Substitutions in a minibinder against triosephosphate isomerase

The starting design is a 64-residue minibinder that cannot be placed reliably on its target, cytosolic triosephosphate isomerase from flowering plants (Mesangiospermae). All structures and binding outcomes here are computational estimates, and none has been measured.

Target sequence: MGRKFFVGGNWKCNGTFDEVKKIVKILNEGQVPSQDVVEVVVSPPYVFLPVVKSSLWPDFHVAAQNCWVKKGGAFTGEVSAEMLVNLEVRWVILGHYERRTILGESNEFVADKVAYALAQGLKVIACVGETFEQRESGSTVEVVAAQTKAIAAIVLDWTNVVLAYEPVWAIGTGKVASPAQAQEPIYSQAA

Starting design: MKKDLKASVVVIRADNEDEIFEKLEKIVENIDDISFYPLEDGSFYFAENGKDDESIDEFLNKII

Folding the sequences together gives this model.
Amino acid sequence: MGRKFFVGGNWKCNGTFDEVKKIVKILNEGQVPSQDVVEVVVSPPYVFLPVVKSSLWPDFHVAAQNCWVKKGGAFTGEVSAEMLVNLEVRWVILGHYERRTILGESNEFVADKVAYALAQGLKVIACVGETFEQRESGSTVEVVAAQTKAIAAIVLDWTNVVLAYEPVWAIGTGKVASPAQAQEPIYSQAA
Amino acid sequence: MKKDLKASVVVIRADNEDEIFEKLEKIVENIDDISFYPLEDGSFYFAENGKDDESIDEFLNKII
């Protein structure tokens, strides 16, 4: 049996209820290869997780865009892994480039988040990637390896982890496919 | 052609740590040979290496 495609859409910090309902309708009405061939994950903001989880076709997975590093409690504004499990949201994106660079999440903090999420039974999309400056200085391999090693140090079962590498030319460019441009093929491809 | 497949993220799955690093090294060393289009809202796709399927391409075009 060959490996399945893993296809995801991270909605980042976007959406209104009306927009979310439209996107879910499009996804539910789409013709997609068997889930033996492709896994589809959508990752809406926290505020839309309940409506997306309840209305999206069950064969599609829902991921949170983050979760907290430990059990819930006196952490105003955070969303715990347990809350996600309660919603039956089984995936979480951790270590996203924006959280590393804008919010200062260290390799160790990301690893702690991954460990806790896995311990709660979540599957993790663990993100790695260098900055433009790091690539220009020739540091890409060292930086990405360090990020990955911190995560790898706590992973016992790799079937619950997907590593996501975001190349520097894709980060923060603002260049995106329009609906007309989306008529051309779009896949992830790696050597 | 490099423009036949577009994604903002390269996804790696493996059975163990050694395989993760082996695949990561190959991707990082060859990343300039892969064409990427960031999505208009800054979102990205996760896709597993080595698959090219017109039905997947057609589906991806619908979720953009």

Residues belong to the binder unless marked as the target's. Each step modifies the incumbent, the best design so far, and substitutions carry forward only when the variant replaces it.

1. Alanine goes in place of Ile20 in the first helix, isoleucine in place of loop residue Gly42, and glutamate in place of Ser55 in the second helix. The variant ranks worse and is dropped. Neither design has a dependable pose to explain why.

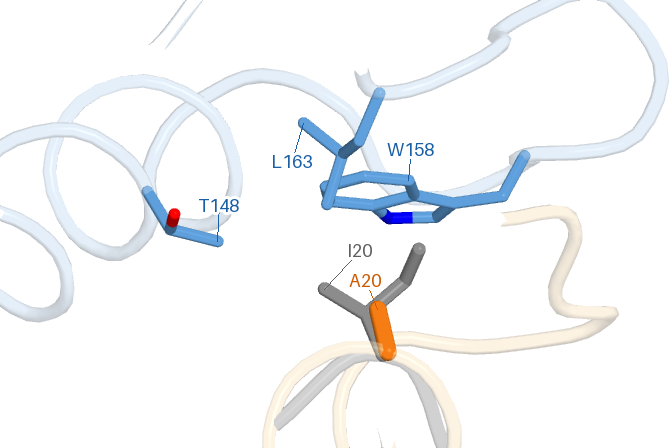
Alanine in place of Ile20 near target Thr148, Trp158 and Leu163, with the old side chain gray, the new one orange and target residues blue. Here and below, any dashes link polar atoms that lie close in one sampled model; a bond that most other predictions lack is treated as absent in the text.

2. Isoleucine goes in place of Val10 in the first strand, histidine in place of Gly42, and aspartate in place of Ser43 in the second strand. The modelled interaction gets stronger, giving a new incumbent with a defined pose. Ile10 pairs backbones with target Tyr165, and His42 rests against target Trp11 and Ser188. Asp43 hydrogen-bonds to target Asn10 and His96 and forms a salt bridge with target Lys12, plausibly outweighing repulsion from target Glu166. Individual contributions cannot be separated.

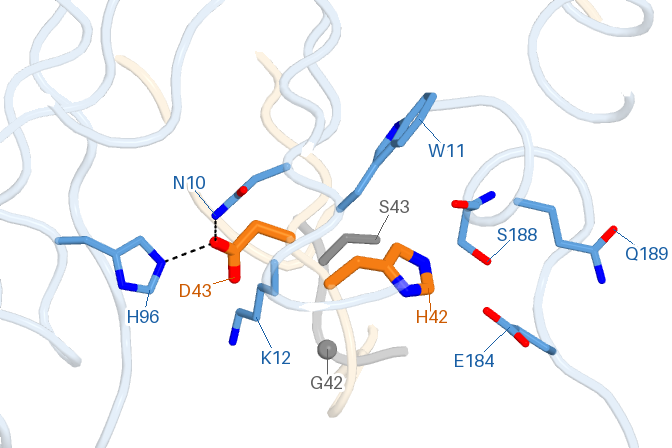
Aspartate in place of Ser43 and histidine in place of Gly42, with target Asn10, Trp11, Lys12 and His96.

3. Tryptophan takes the place of first-helix Phe21, which lies against target Thr148 and Lys149, and methionine that of loop residue Asp32, salt-bridged to target Arg135. The variant underperforms in silico. Its placement becomes uncertain, perhaps through the added bulk or lost charge.

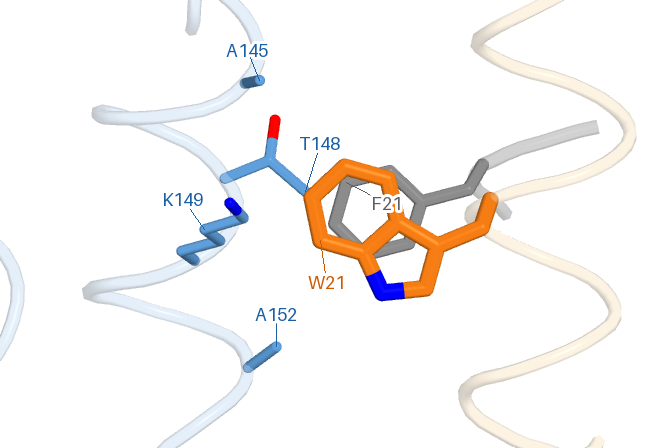
Tryptophan in place of Phe21, with target Thr148 and Lys149.

4. Serine goes in place of second-strand Ala47, backbone-paired with target Phe6, and leucine in place of second-helix Lys62, which grazes target Gln31. This design ranks better and becomes the incumbent. Ser47 adds a hydrogen bond to the target's Phe6 backbone and packs against target Phe5 and Phe6, while Leu62 meets target Gly30. Either gain could help.

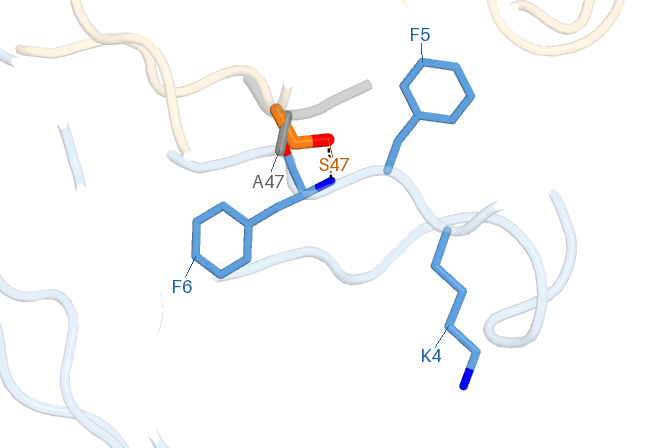
Serine in place of Ala47, with target Lys4, Phe5 and Phe6.

5. In the loops, glycine replaces Ala14, which brushes target Trp158, and tyrosine replaces Lys51, which brushes target Met1 and Phe5. Asparagine goes in place of Leu62, beside target Gly30. The modelled interaction gets far weaker. No reliable pose remains, possibly owing to glycine's flexibility or the loss of leucine's nonpolar surface.

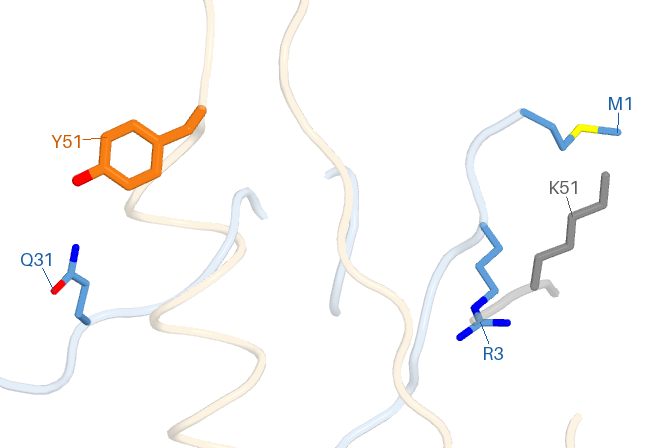
Tyrosine in place of Lys51, overlaid on the earlier design's pose, with target Met1, Arg3 and Gln31.

6. Glutamine goes in place of loop residue Arg13, which salt-bridges target Glu39 and contacts target Val162. Valine replaces loop residue Ser35, hydrogen-bonded to target Ser178, and tyrosine replaces second-strand Phe46, against target Phe5 and Val7. The combination outperforms the incumbent in silico and is kept. Gln13 retains target Val162 and hydrogen-bonds to the target's Lys4 backbone, Val35 grazes target Ala177, and Tyr46 stays on target Val7. The salt bridges of Arg13 and Asp32 both disappear, so contacts explain the gain poorly.

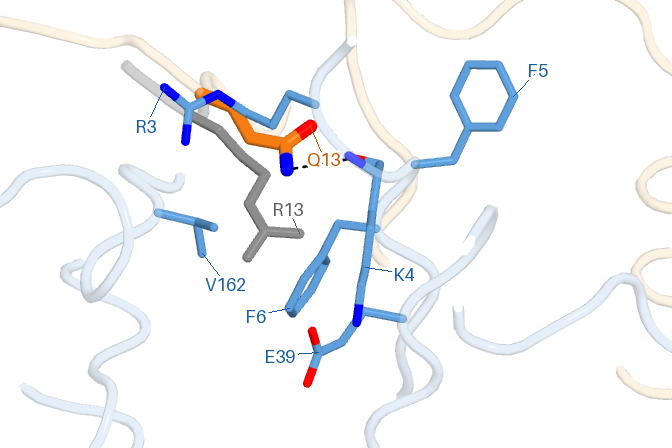
Glutamine in place of Arg13, with target Arg3, Lys4, Glu39 and Val162.

7. Leucine goes in place of Ile20, against target Trp158 and Leu163, and glutamate in place of Ser55, against target Pro33. The ranking is essentially unchanged, and the incumbent stays. Leu20 keeps both partners and adds target Thr148, while Glu55 makes no lasting contact; the effects may cancel.

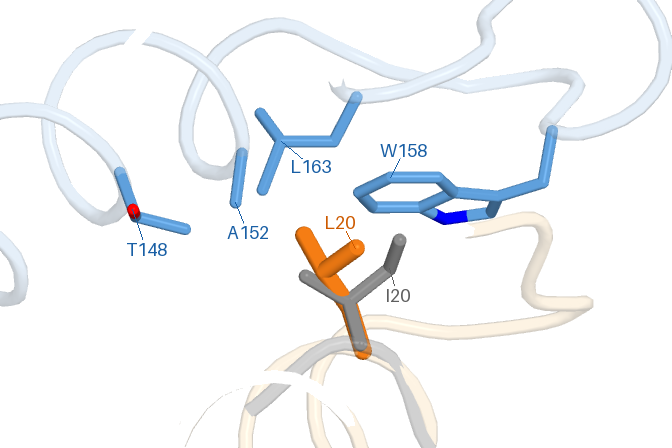
Leucine in place of Ile20, with target Thr148, Trp158 and Leu163.

8. Glutamate goes in place of loop residue Pro38, which rests on target Ala170 and Ile171. Leucines replace second-helix Ile63, against target Leu27, and terminal Ile64, which grazes target Tyr187. The result ranks worse. Glu38 contacts target Ile171 and Gly172, Leu63 meets target Gly8, and Leu64 has no stable partner. Although Asp32 regains its salt bridge, Glu40 loses a backbone hydrogen bond to target Lys12, suggesting that proline's rigidity helps position this loop.

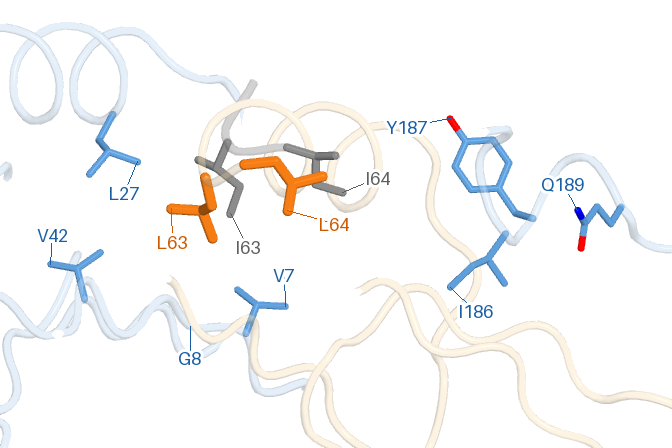
Leucines in place of Ile63 and Ile64, with target Gly8, Leu27 and Tyr187.

9. Histidine goes in place of Asp43, partner of target Asn10, Lys12 and His96, and tyrosine in place of Leu62, on target Gly30. The variant ranks far worse. Tyr62 keeps its contact, but the pose shifts, and His43 loses target His96 and only hydrogen-bonds and packs with target Lys12. The missing salt bridge is a likely contributor.

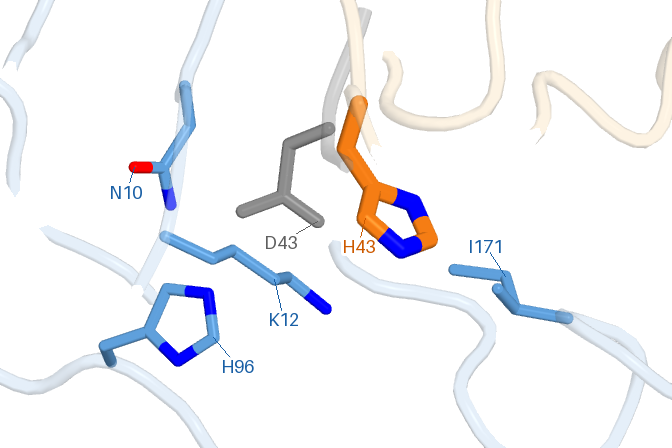
Histidine in place of Asp43, with target Asn10, Lys12, His96 and Ile171.

10. Aspartate goes in place of first-helix Glu29, which skims target Val141, and leucine in place of second-strand Phe44, against target Val7 and Tyr187. The modelled interaction gets stronger, and both carry forward. Asp29 keeps the same marginal contact, and Leu44 only grazes target Gly8 and Pro179, leaving the gain unexplained.

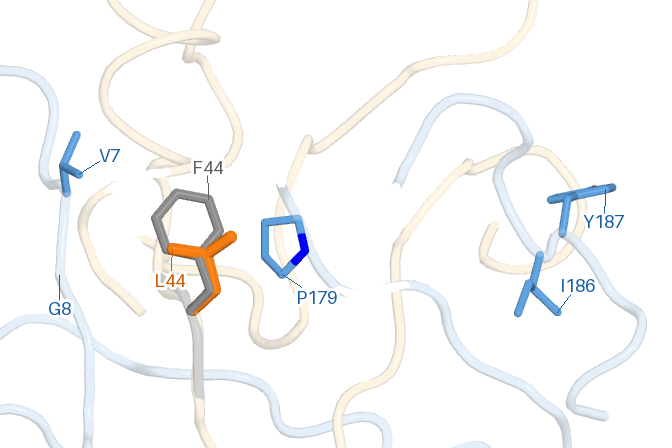
Leucine in place of Phe44, with target Val7, Gly8, Pro179 and Tyr187.

11. Asparagine goes in place of loop residue Asp53, which has no consistent target partner, and leucine in place of Ile63, now against target Val7, Gly8 and Leu27. The variant ranks about level and is not kept. Asn53 brushes target Pro33 and Leu63 loses only target Leu27, apparently minor changes.

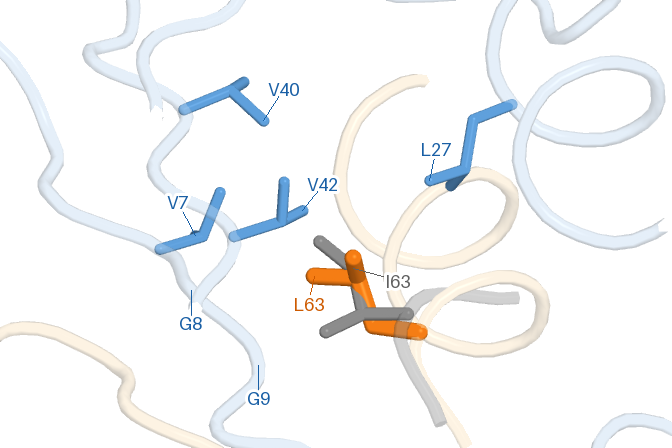
Leucine in place of Ile63, with target Val7, Gly8 and Leu27.

12. In the first helix, phenylalanine replaces Glu17, on target Ala152, and tyrosine replaces Phe21, on target Thr148 and Lys149. Leucine goes in place of second-strand Tyr45, which spans target Phe6, Gly8, Asn10, Ile93, Ile125 and Ala164. The design underperforms heavily in silico. Phe17 gains contacts and Tyr21 trades target Thr148 for target Ala145, but Leu45 retains only target Gly8. Leucine probably cannot cover the target's strands as the aromatic ring does.

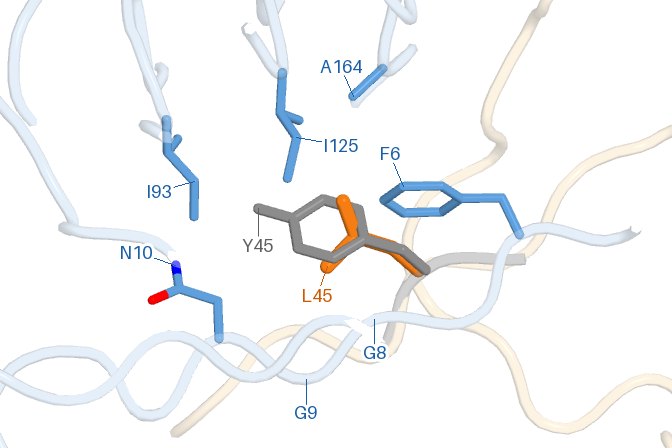
Leucine in place of Tyr45, with target Phe6, Gly8, Ile93 and Ile125.

13. Asparagine goes in place of Asp43, salt-bridged to target Lys12, and glutamate in place of Leu62, now against target Ile26. A far weaker modelled interaction results. Asn43 preserves the hydrogen bonds but not the salt bridge, Glu62 disengages, and the pose moves. This again suggests that the charge matters, although both Asp43 variants also lose Leu62.

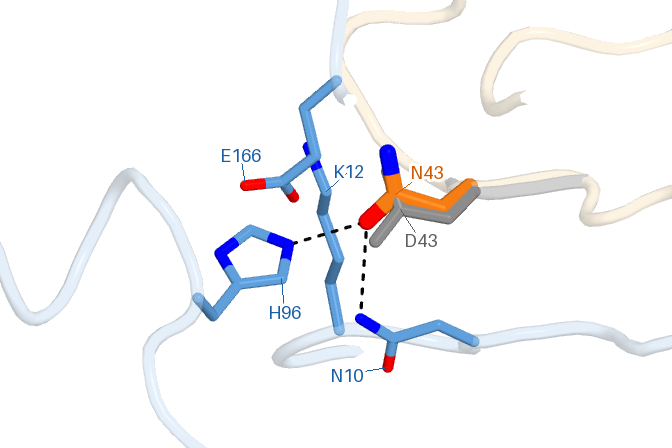
Asparagine in place of Asp43, with target Asn10, Lys12, His96 and Glu166.

14. Leucines go in place of Ile63, against target Val7, Gly8 and Leu27, and Ile64, now without a steady partner. The pair ranks better and is adopted. Leu63 keeps target Val7 and Gly8, and Leu64 remains free, so contacts offer no explanation. The result points to the Pro38 substitution as the liability in step 8, though the background differs.

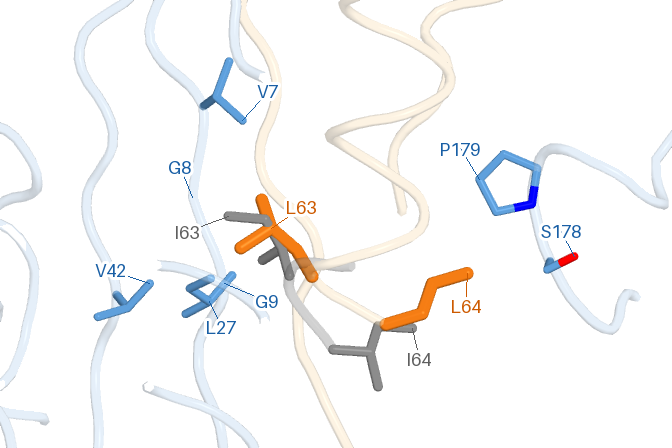
Leucines in place of Ile63 and Ile64, with target Val7, Gly8 and Leu27.

15. Leucine goes in place of first-helix Val28, on target Tyr165, and valine in place of second-helix Ile56, on target Pro33. The variant underperforms in silico. Both contacts persist and Leu28 adds target Thr140 and Val144, but Leu24, Phe36 and Tyr45 each lose packing. The longer side chain may nudge the binder out of position.

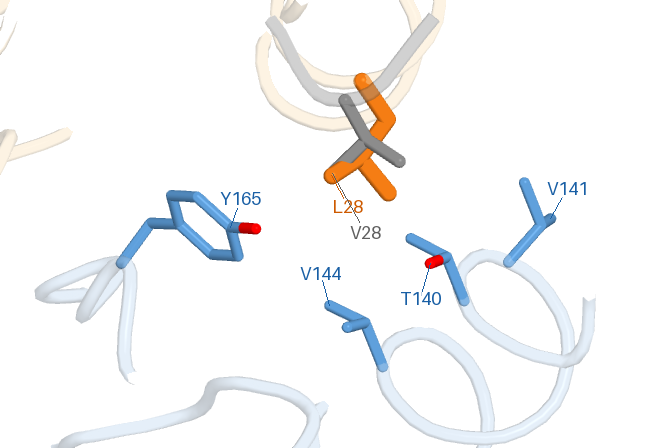
Leucine in place of Val28, with target Thr140, Val144 and Tyr165.

16. Histidine goes in place of loop residue Leu39, which skims target Lys12 and Ile171, and valine in place of Tyr45, spread across the target's strands. The design ranks far worse. His39 still grazes target Lys12. Val45 keeps its backbone pairing but loses target Gly9, Asn10, Ile93 and Ile125, probably because it is too short.

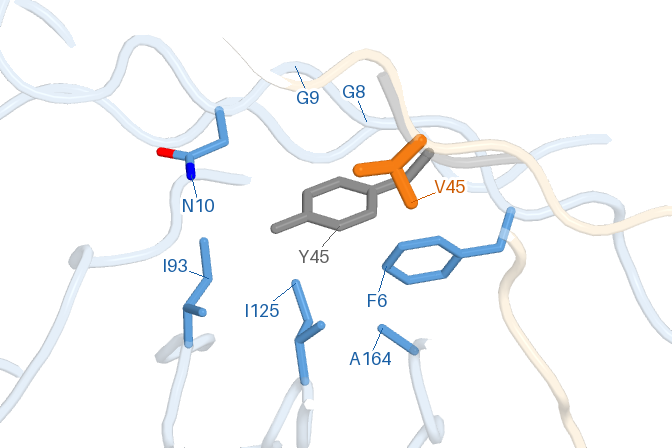
Valine in place of Tyr45, with target Phe6, Gly8, Ile93 and Ile125.

The best design comes from step 14 and also carries the substitutions of steps 2, 4, 6 and 10. It ranks far better than the start, with a confidently predicted interface.

Final design: MKKDLKASVIVIQADNEDEIFEKLEKIVDNIDDIVFYPLEDHDLYYSENGKDDESIDEFLNLLL

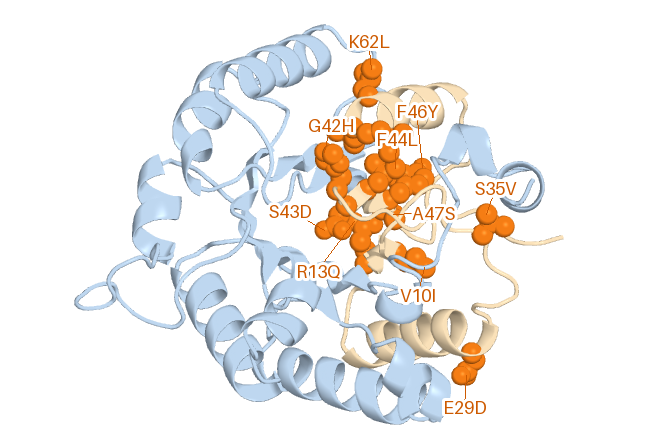
The final complex, with the target pale blue, the binder pale orange and side chains that differ from the start as orange spheres.

The predictions favor a binder whose strands pair with the target's: Ile10 and Ile12 with target Tyr165 and Leu163, and Asp43, Tyr45 and Ser47 with target Asn10, Gly8 and Phe6. The preferred side chains, inferred from grouped substitutions, are a negative charge at position 43 facing target Lys12, a large aromatic at 45, and a small hydrogen-bond donor at 47. Nonpolar helix residues, including Ile20, Phe21, Leu24, Phe59 and Leu63, pack alongside, with leucine favored at 62 and proline at 38. The predictions argue against neutralizing position 43, shrinking 20 or 45, making 62 polar, or enlarging 21 or 28.